The target is bis(5'-nucleosyl)-tetraphosphatase [asymmetrical], and the binder is a 78-residue minibinder built from helices and loops. Every structure and every verdict here is computed from modelled interfaces; none is measured by experiment.

Target sequence: MAVRACGLIVFRLLANCVPPKDNIEYLLLQTSYGKHHWTPPKGHVDPGEDDLTTALRETQEEAGLTAEHLRVIDGFVQQLRYEVQGKPKEVLYWLAELRDPETELTLSDEHQDYRWARLEDACSLAQYKDMQDTLRAAHQYLETWKHKQ
Starting design: MDIREYDEYEEPFSLLRKIVKYWKRKGGVTRKELEEAKEEIKKFIYKNYGIELAKEIEKEVFEMLEKVIRKYGGFKFQ

The two are predicted to dock like this:
């Protein structure tokens, strides 16, 4: 049975961007261990916990962002499946806006750095193709969502 | 679409975080509890990873555990 993790692709909207239409930045955290990979906040589902609750809890634990800081965006969830040491792993990502773009993060010991990055830089940091595809899907969704707001 | 063999291993660090969270809730940790947790973590690592990677993970996890214990002033509870 695959190990399941849940996370949030957290984004913020910048004011006064150049160009104005390129105003979305994504949060990536860098692990303090291993190869120091960059991913959105994520972590394992606890017994009896639903997936979105897990994503919010892990975001608070890893980045110090509470549910009050965030707006979960309806209609977006993406699944990644991969293997670690031959064992299947699954990650589900929801999408959430940081309401105040200047909110400071508080990292746990499991992460040593964080970045707010526009799409192409976020994809470069993320490295793995399926995480890059997920970020691009989120971006495409947000372009439509942004115009409806 | 490219094959997705990842070289990340967050699970031992998640286990450590849960154990430390438990110690915080109950107000401390004894030396016996600390040694038992180390053994539990080591067993988890060697059960789930190949021997060469397990050795690397064990080193990193126990280095993090040492840092966490320093934040709480060592074994101040027993």
């Amino acid at each position: 049975m695959a190990v399941r993790a849940c996370g949030l692709i957290v984004f913020r909207l910048l004011a006064n961007c150049v160009p104005p239409k390129d105003n979305i930045e994504y949060l990536l955290l860098q692990t303090s261990y291993g190869k120091h990979h960059w991913t959105p906040p994520k972590g394992h589902v606890d017994p009896g916990e639903d997936d979105l609750t897990t994503a919010l809890r892990e975001t608070q634990e890893e980045a110090g962002l509470t549910a009050e800081h965030l707006r979960v965006i309806d209609g977006f969830v993406q699944q990644l499946r991969y293997e670690v040491q031959g064992k299947p792993k699954e990650v589900l990502y929801w999408l959430a806006e940081l309401r105040d773009p200047e909110t400071e993060l508080t990292l746990s010991d499991e992460h040593q750095d964080y970045r707010w990055a526009r799409l192409e830089d976020a994809c470069s940091l993320a490295q793995y193709k399926d995480m890059q595809d997920t970020l691009r899907a989120a971006h495409q969704y947000l372009e439509t969502w942004k115009h409806k707001q | 679409m490219d094959i997705r063999e990842y070289d990340e291993y967050e699970e031992p660090f998640s286990l450590l975080r849960k154990i430390v969270k438990y110690w915080k809730r109950k107000g401390g940790v004894t030396r016996k509890e600390l040694e038992e947790a180390k053994e539990e973590i080591k067993k988890f690592i060697y059960k789930n990873y190949g021997i060469e990677l397990a050795k690397e993970i064990e080193k990193e996890v126990f280095e993090m555990l040492e840092k966490v214990i320093r934040k709480y002033g060592g074994f101040k509870f027993q």

The starting design lays its first loop along the target's Y82, E83, Y128 and D130. Acidic residues at the start of its helix 1 (E8, E10, E11) meet the target's K42, H44 and K89, and further along R17 and K21 face an acidic helix carrying E58, E61 and E62. At the other edge, binder residues Y49 and L53 rest on Q85, while M64 and K71 sit near D109. This design is the first parent.

Predict the consequence of S14R plus E60K for target engagement. In the parent, S14 on helix 1 only grazes H44, while the E60 side chain on helix 3 hydrogen-bonds to the backbone of G34.
Result: Probably much weaker engagement. R14 now rests on H44, but K60 has no lasting contact and Y6 leaves Y82. Losing the E60 bond may contribute, though the two mutations are not separated. The parent is unchanged.

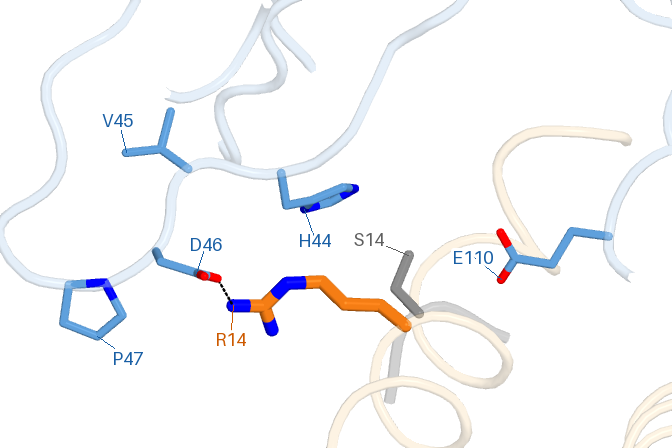
S14R close-up, with the old side chain gray, the new one orange, and target residues including H44 and D46 blue. Each close-up shows one of several predicted models, with close polar atoms joined by dashes; only those that persist from model to model count as bonds in the text.

Relative to the parent, would E11K plus L53M be expected to raise or lower binding to the target? E11 on helix 1 hydrogen-bonds to H44, lies against it and forms a salt bridge with K89. L53 on helix 3 lies against Q85.
Result: Lower it, most likely. M53 keeps the Q85 contact, and K11 still touches H44 but loses the salt bridge. A likely reason is charge: lysine at 11 cannot pair with the target's K89. The parent stays.

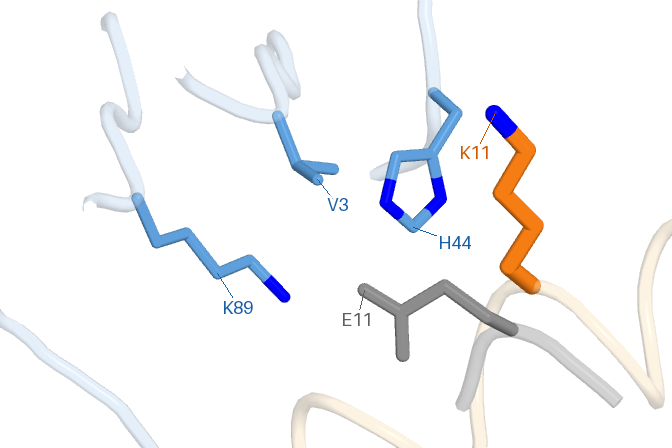
E11K close-up, with target residues V3, H44 and K89.

Would M1P plus L53R help or hurt the interaction with the target? M1, in the first loop, has no steady contact; L53 rests on Q85.
Result: Hurt, by prediction. P1 gains contact with Y128 and E5 gains a salt bridge with K35, but R53 hardly meets Q85 and Y6 leaves Y82. The contacts explain this only in part, and neither mutation can be blamed alone. The parent stays.

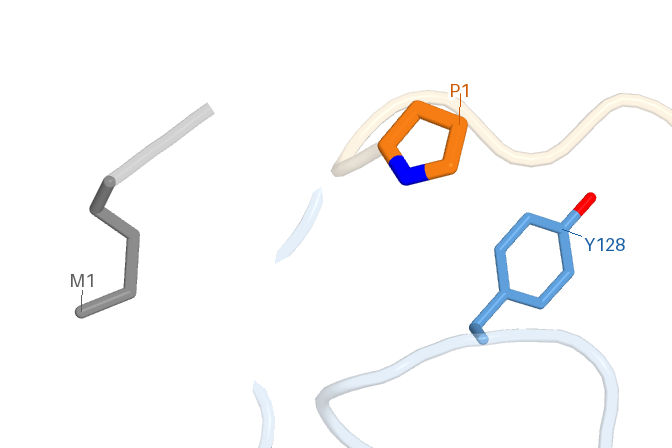
M1P close-up, with the old binder laid onto the new pose and target residue Y128 shown.

Tell me plainly whether Y9T helps or harms the binder's binding. Y9, on helix 1, lies against Y33 and G34.
Result: Harms, the model predicts. T9 makes only slight contact with Y33, and Y6 loses its contacts with Y82 and Y128. Threonine is smaller and not aromatic, so it probably covers too little of this surface. The parent stays.

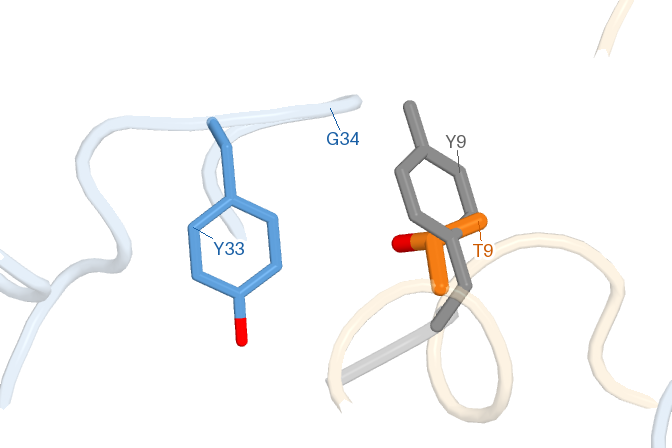
Y9T close-up, with target residues Y33 and G34.

I am working through a panel of designs and would appreciate your view: does D7I plus E10Q make the binder stick better to the target? D7, in the first loop, lightly touches K35, H37 and Y128. E10, on helix 1, has salt bridges with K42 and K89 and rests on H44.
Result: No, it is predicted to make binding worse. Q10 hydrogen-bonds to K42 and E62, but both salt bridges go, as does R4's backbone pairing with E83. Losing the negative charge beside two lysines is a plausible cause, though D7I may share it. The parent stays.

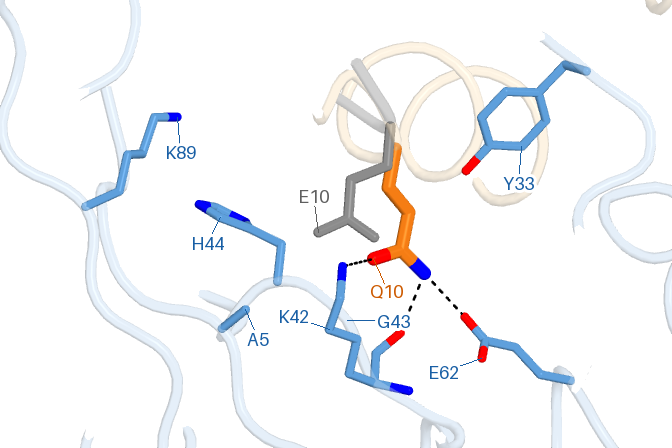
E10Q close-up, with target residues including K42, H44, E62 and K89.

If D2E were adopted, would it be worth keeping for binding purposes? D2, near the start of the first loop, only brushes K129.
Result: Not especially; predicted binding barely changes. E2 has no steady contact either, so there is little to gain or lose. The parent stays.

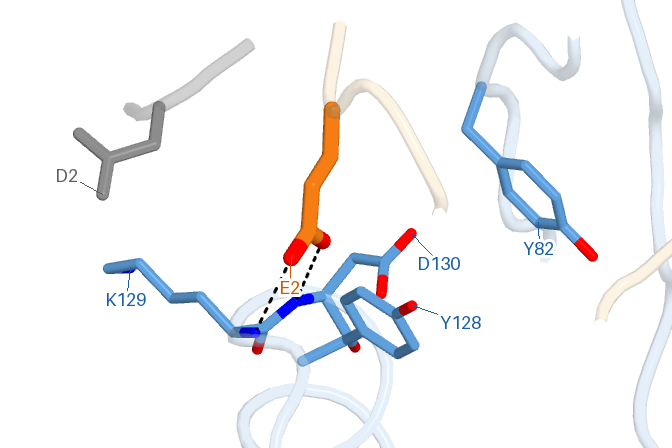
D2E close-up, with the old binder laid onto the new pose and target residues Y82, Y128, K129 and D130.

Predict the consequence of Y6A plus S14Y for target engagement. Y6, in the first loop, lies against Y82 and Y128, pairs backbone to backbone with E83 and hydrogen-bonds to D130. S14 only grazes H44.
Result: Probably stronger engagement. A6 gives up the bonds to E83 and D130 but rests on H37 and Y128. Y14 lies against H44 and hydrogen-bonds to D46, and D7 now reaches Y82 and V84. Tyrosine's larger, aromatic, polar side chain may suit the spot beside H44, but the mutations are not separated. Both are carried forward in the new parent.

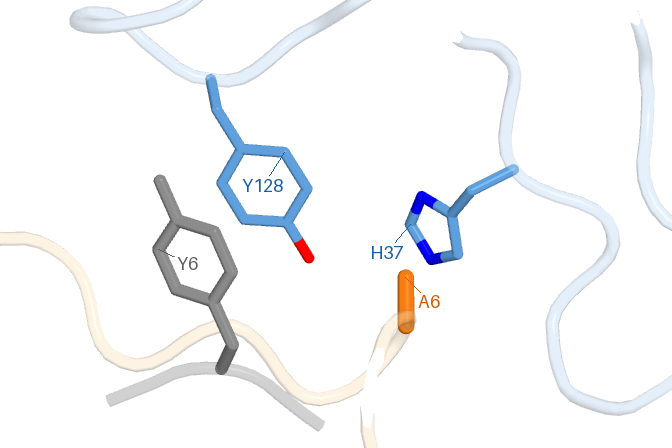
Y6A close-up, with the old binder laid onto the new pose and target residues H37 and Y128.

Relative to the parent, would Y9F plus E10Q be expected to raise or lower binding to the target? Y9 rests on Y33 and G34; E10 has salt bridges with K42 and K89.
Result: Lower it, most likely. F9 keeps both of tyrosine's contacts, while Q10 keeps only a hydrogen bond to K89. The lost charge at 10 is the likelier cause, though a cost from Y9F is not excluded. The parent stays.

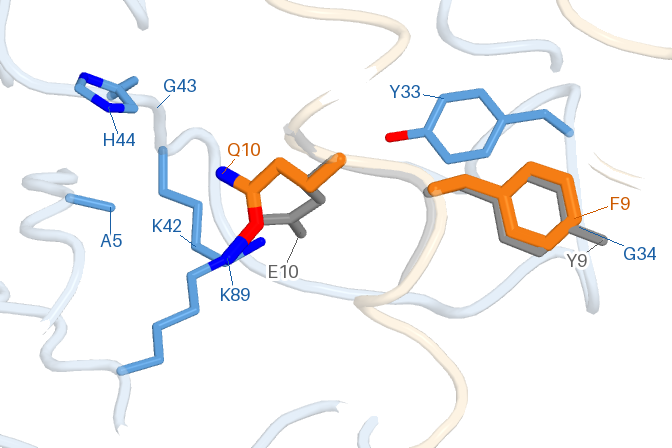
Y9F and E10Q close-up, with target residues including Y33, G34, K42 and K89.

Would R4I plus Y14S help or hurt the interaction with the target? R4, in the first loop, lies against Y82 and Y128, pairs backbone to backbone with E83 and forms a salt bridge with D130. Y14 lies against H44 and hydrogen-bonds to D46.
Result: Hurt, by prediction. The whole pose shifts; I4 only skims Y128, and S14 keeps H44 but not D46. Uncharged isoleucine cannot pair with D130, which probably matters, but the shift and the second mutation blur the cause. The parent stays.

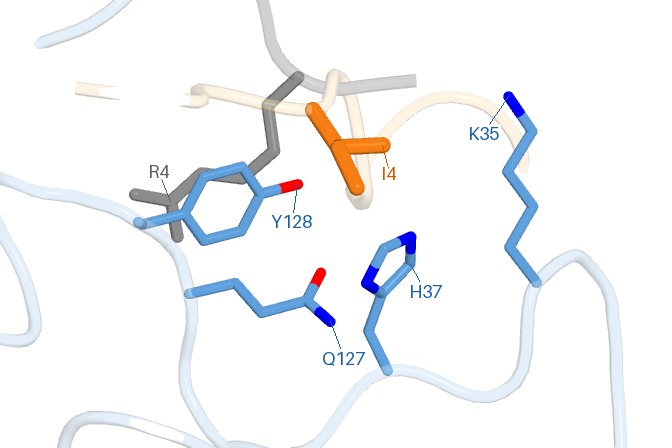
R4I close-up, with the old binder laid onto the new pose and target residues including K35, H37 and Y128.

Tell me plainly whether D2E helps or harms the binder's binding, now in the new parent, where D2 makes slight contact with Y82 and E83.
Result: Neither, really, according to the model. E2 gains a backbone pairing with E83, contact with Y128 and hydrogen bonds to the backbone of K129 and D130. It also sits near the like-charged D130, which may offset those gains. The parent stays.

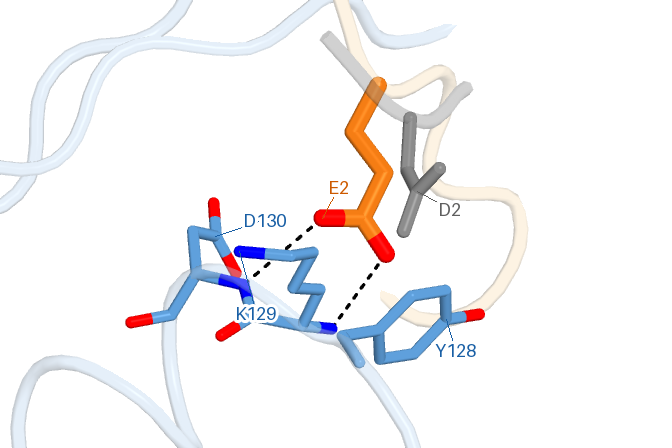
D2E close-up, with target residues Y128, K129 and D130.

I am still working through the panel and would value your view: does R17I make the binder stick better to the target? R17, on helix 1, has salt bridges with E58, E61, E62 and E110, although the like-charged R57 is close.
Result: No, it is predicted to make binding worse. I17 touches only E110, and D7 loses its contacts with Y82. An uncharged side chain cannot answer this cluster of glutamates, which is the probable reason. The parent stays.

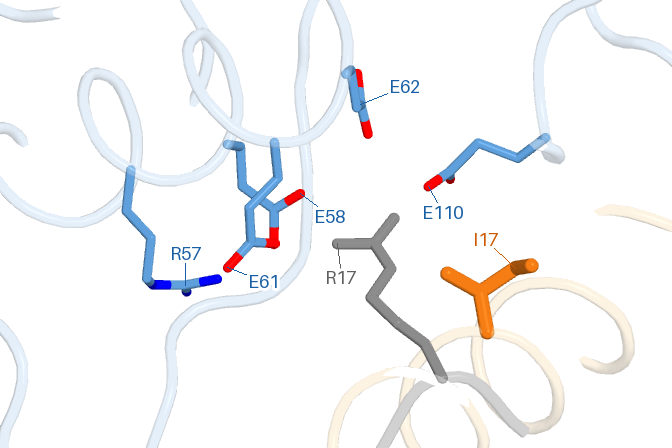
R17I close-up, with target residues R57, E58, E61, E62 and E110.

If D7E were adopted, would it be worth keeping for binding purposes? D7 has salt bridges with K42 and K89, hydrogen-bonds to Y82 and rests on Y82 and V84.
Result: Yes, predicted binding improves with it. E7 keeps all of those contacts and adds a hydrogen bond to H37, while L53 leaves Q85. Glutamate carries the same charge on a longer side chain, which probably explains the extra reach. D7E joins Y6A and S14Y in the new parent.

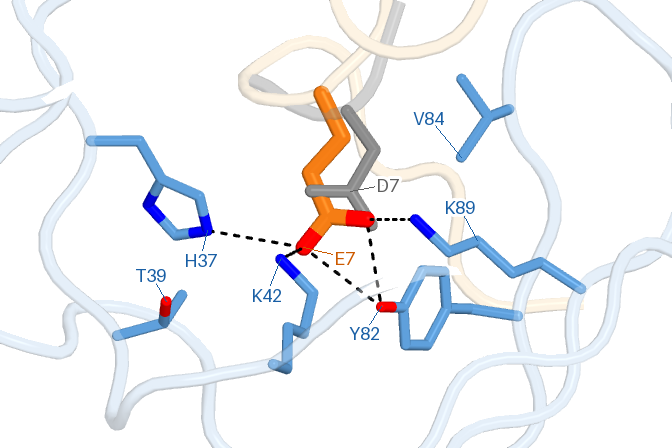
D7E close-up, with target residues including H37, K42, Y82 and K89.

Predict the consequence of E5P for target engagement. E5, in the first loop, makes slight contact with K35 and Y128.
Result: Probably weaker engagement. P5 rests on Y128, but neighbouring A6 loses its contacts with H37 and Y128, including a backbone hydrogen bond to Y128. Proline is rigid and probably disturbs the loop. The parent stays.

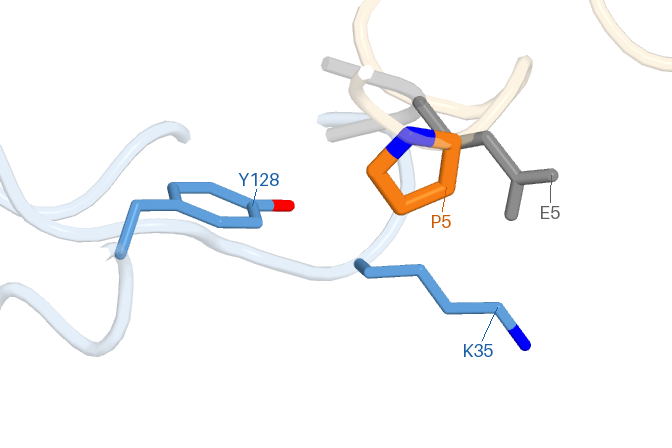
E5P close-up, with target residues K35 and Y128.

Relative to the parent, would D2E plus E8D be expected to raise or lower binding to the target? D2 pairs backbone to backbone with E83, near the like-charged D130. E8, on helix 1, hydrogen-bonds to Q85 and lies against it.
Result: Lower it, most likely, and by a wide margin. E2 keeps its pairing and gains contacts; D8 leaves Q85 for T31 and the stretch from Y33 to H37. A6 loses Y128 and E7 loses its bond to H37. With so many contacts gained, the list does not explain so large a drop. The parent stays.

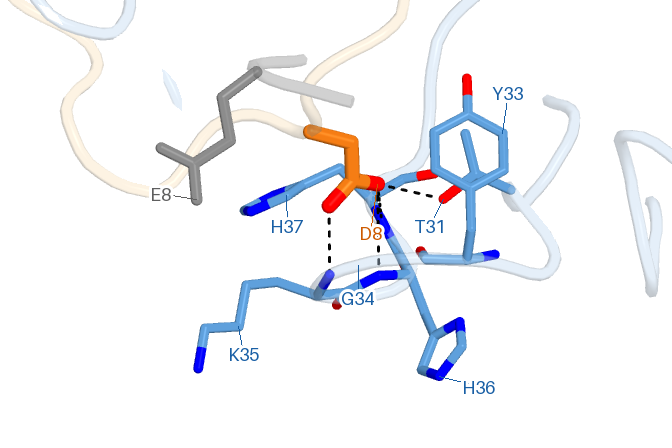
E8D close-up, with the old binder laid onto the new pose and target residues including T31, Y33, K35 and H37.

Would E8D plus Y72H help or hurt the interaction with the target? E8 contacts Q85 as before; Y72, on helix 3, only grazes D109.
Result: Neither, really; predicted binding holds steady. D8 keeps both Q85 contacts, H72 has no steady contact, and E7 loses its bond to H37. Aspartate retains the charge and polarity of glutamate, which may be enough here. The parent stays.

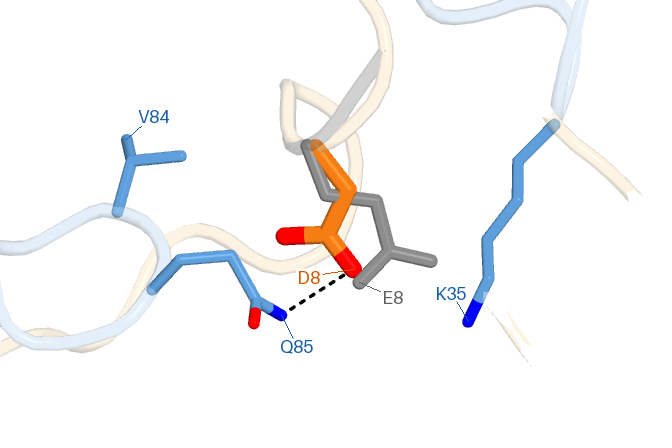
E8D close-up, with target residues K35, V84 and Q85.

Tell me plainly whether D2E, alone in this parent, helps or harms the binder's binding. D2 has its backbone pairing with E83 and sits near D130.
Result: Neither, really, by prediction. E2 keeps the pairing, touches Y128 and hydrogen-bonds to the backbone of K129, but E7 loses its bond to H37. Gains and losses may simply cancel. The parent stays.

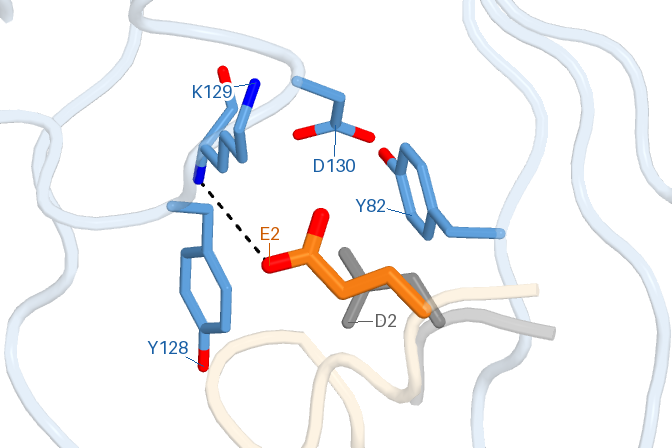
D2E close-up, with target residues Y82, Y128, K129 and D130.

The best design overall is therefore the starting design with Y6A, S14Y and D7E, and its predicted binding is far stronger than the start's.

Final design: MDIREAEEYEEPFYLLRKIVKYWKRKGGVTRKELEEAKEEIKKFIYKNYGIELAKEIEKEVFEMLEKVIRKYGGFKFQ

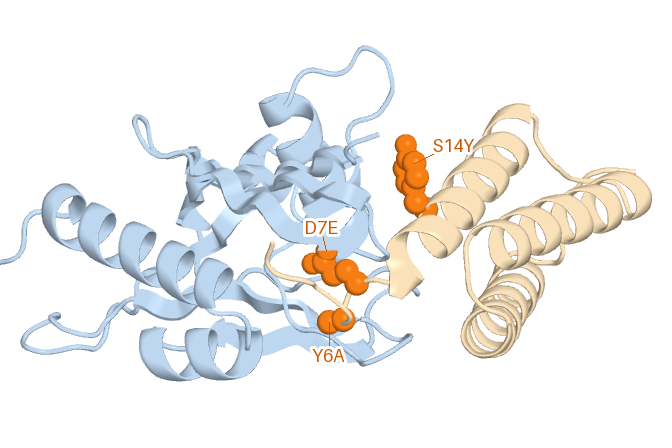
The whole final complex, with the target pale blue, the binder pale orange, and the side chains that differ from the start as orange spheres.

What does this target want from a binder? The predictions favor matching its charges. Near K42 and K89 they favor acids: glutamate at 7, where it does better than aspartate, and at 10, where glutamine appears in two weaker designs, each time with a second mutation. E11 also looks worth keeping, though E11K was tried only alongside L53M. Facing E58, E61, E62 and E110, position 17 needs a positive charge, and isoleucine there costs binding. R4 probably plays a similar part at D130, with the doubt that R4I came with Y14S.

Against Y33 and G34, position 9 favors a broad aromatic side chain over threonine. Beside H44 and D46, tyrosine at 14 belongs to the better design, but its own share, like that of alanine at 6, is unproven. Proline at 5 is best avoided, and E60 is safer left alone, since E60K appears only in a much weaker pair. Position 2 accepts aspartate or glutamate alike. Position 8 seems to accept either too, yet D2E and E8D together are predicted to do badly, a reminder that mutations harmless in other designs may not combine safely.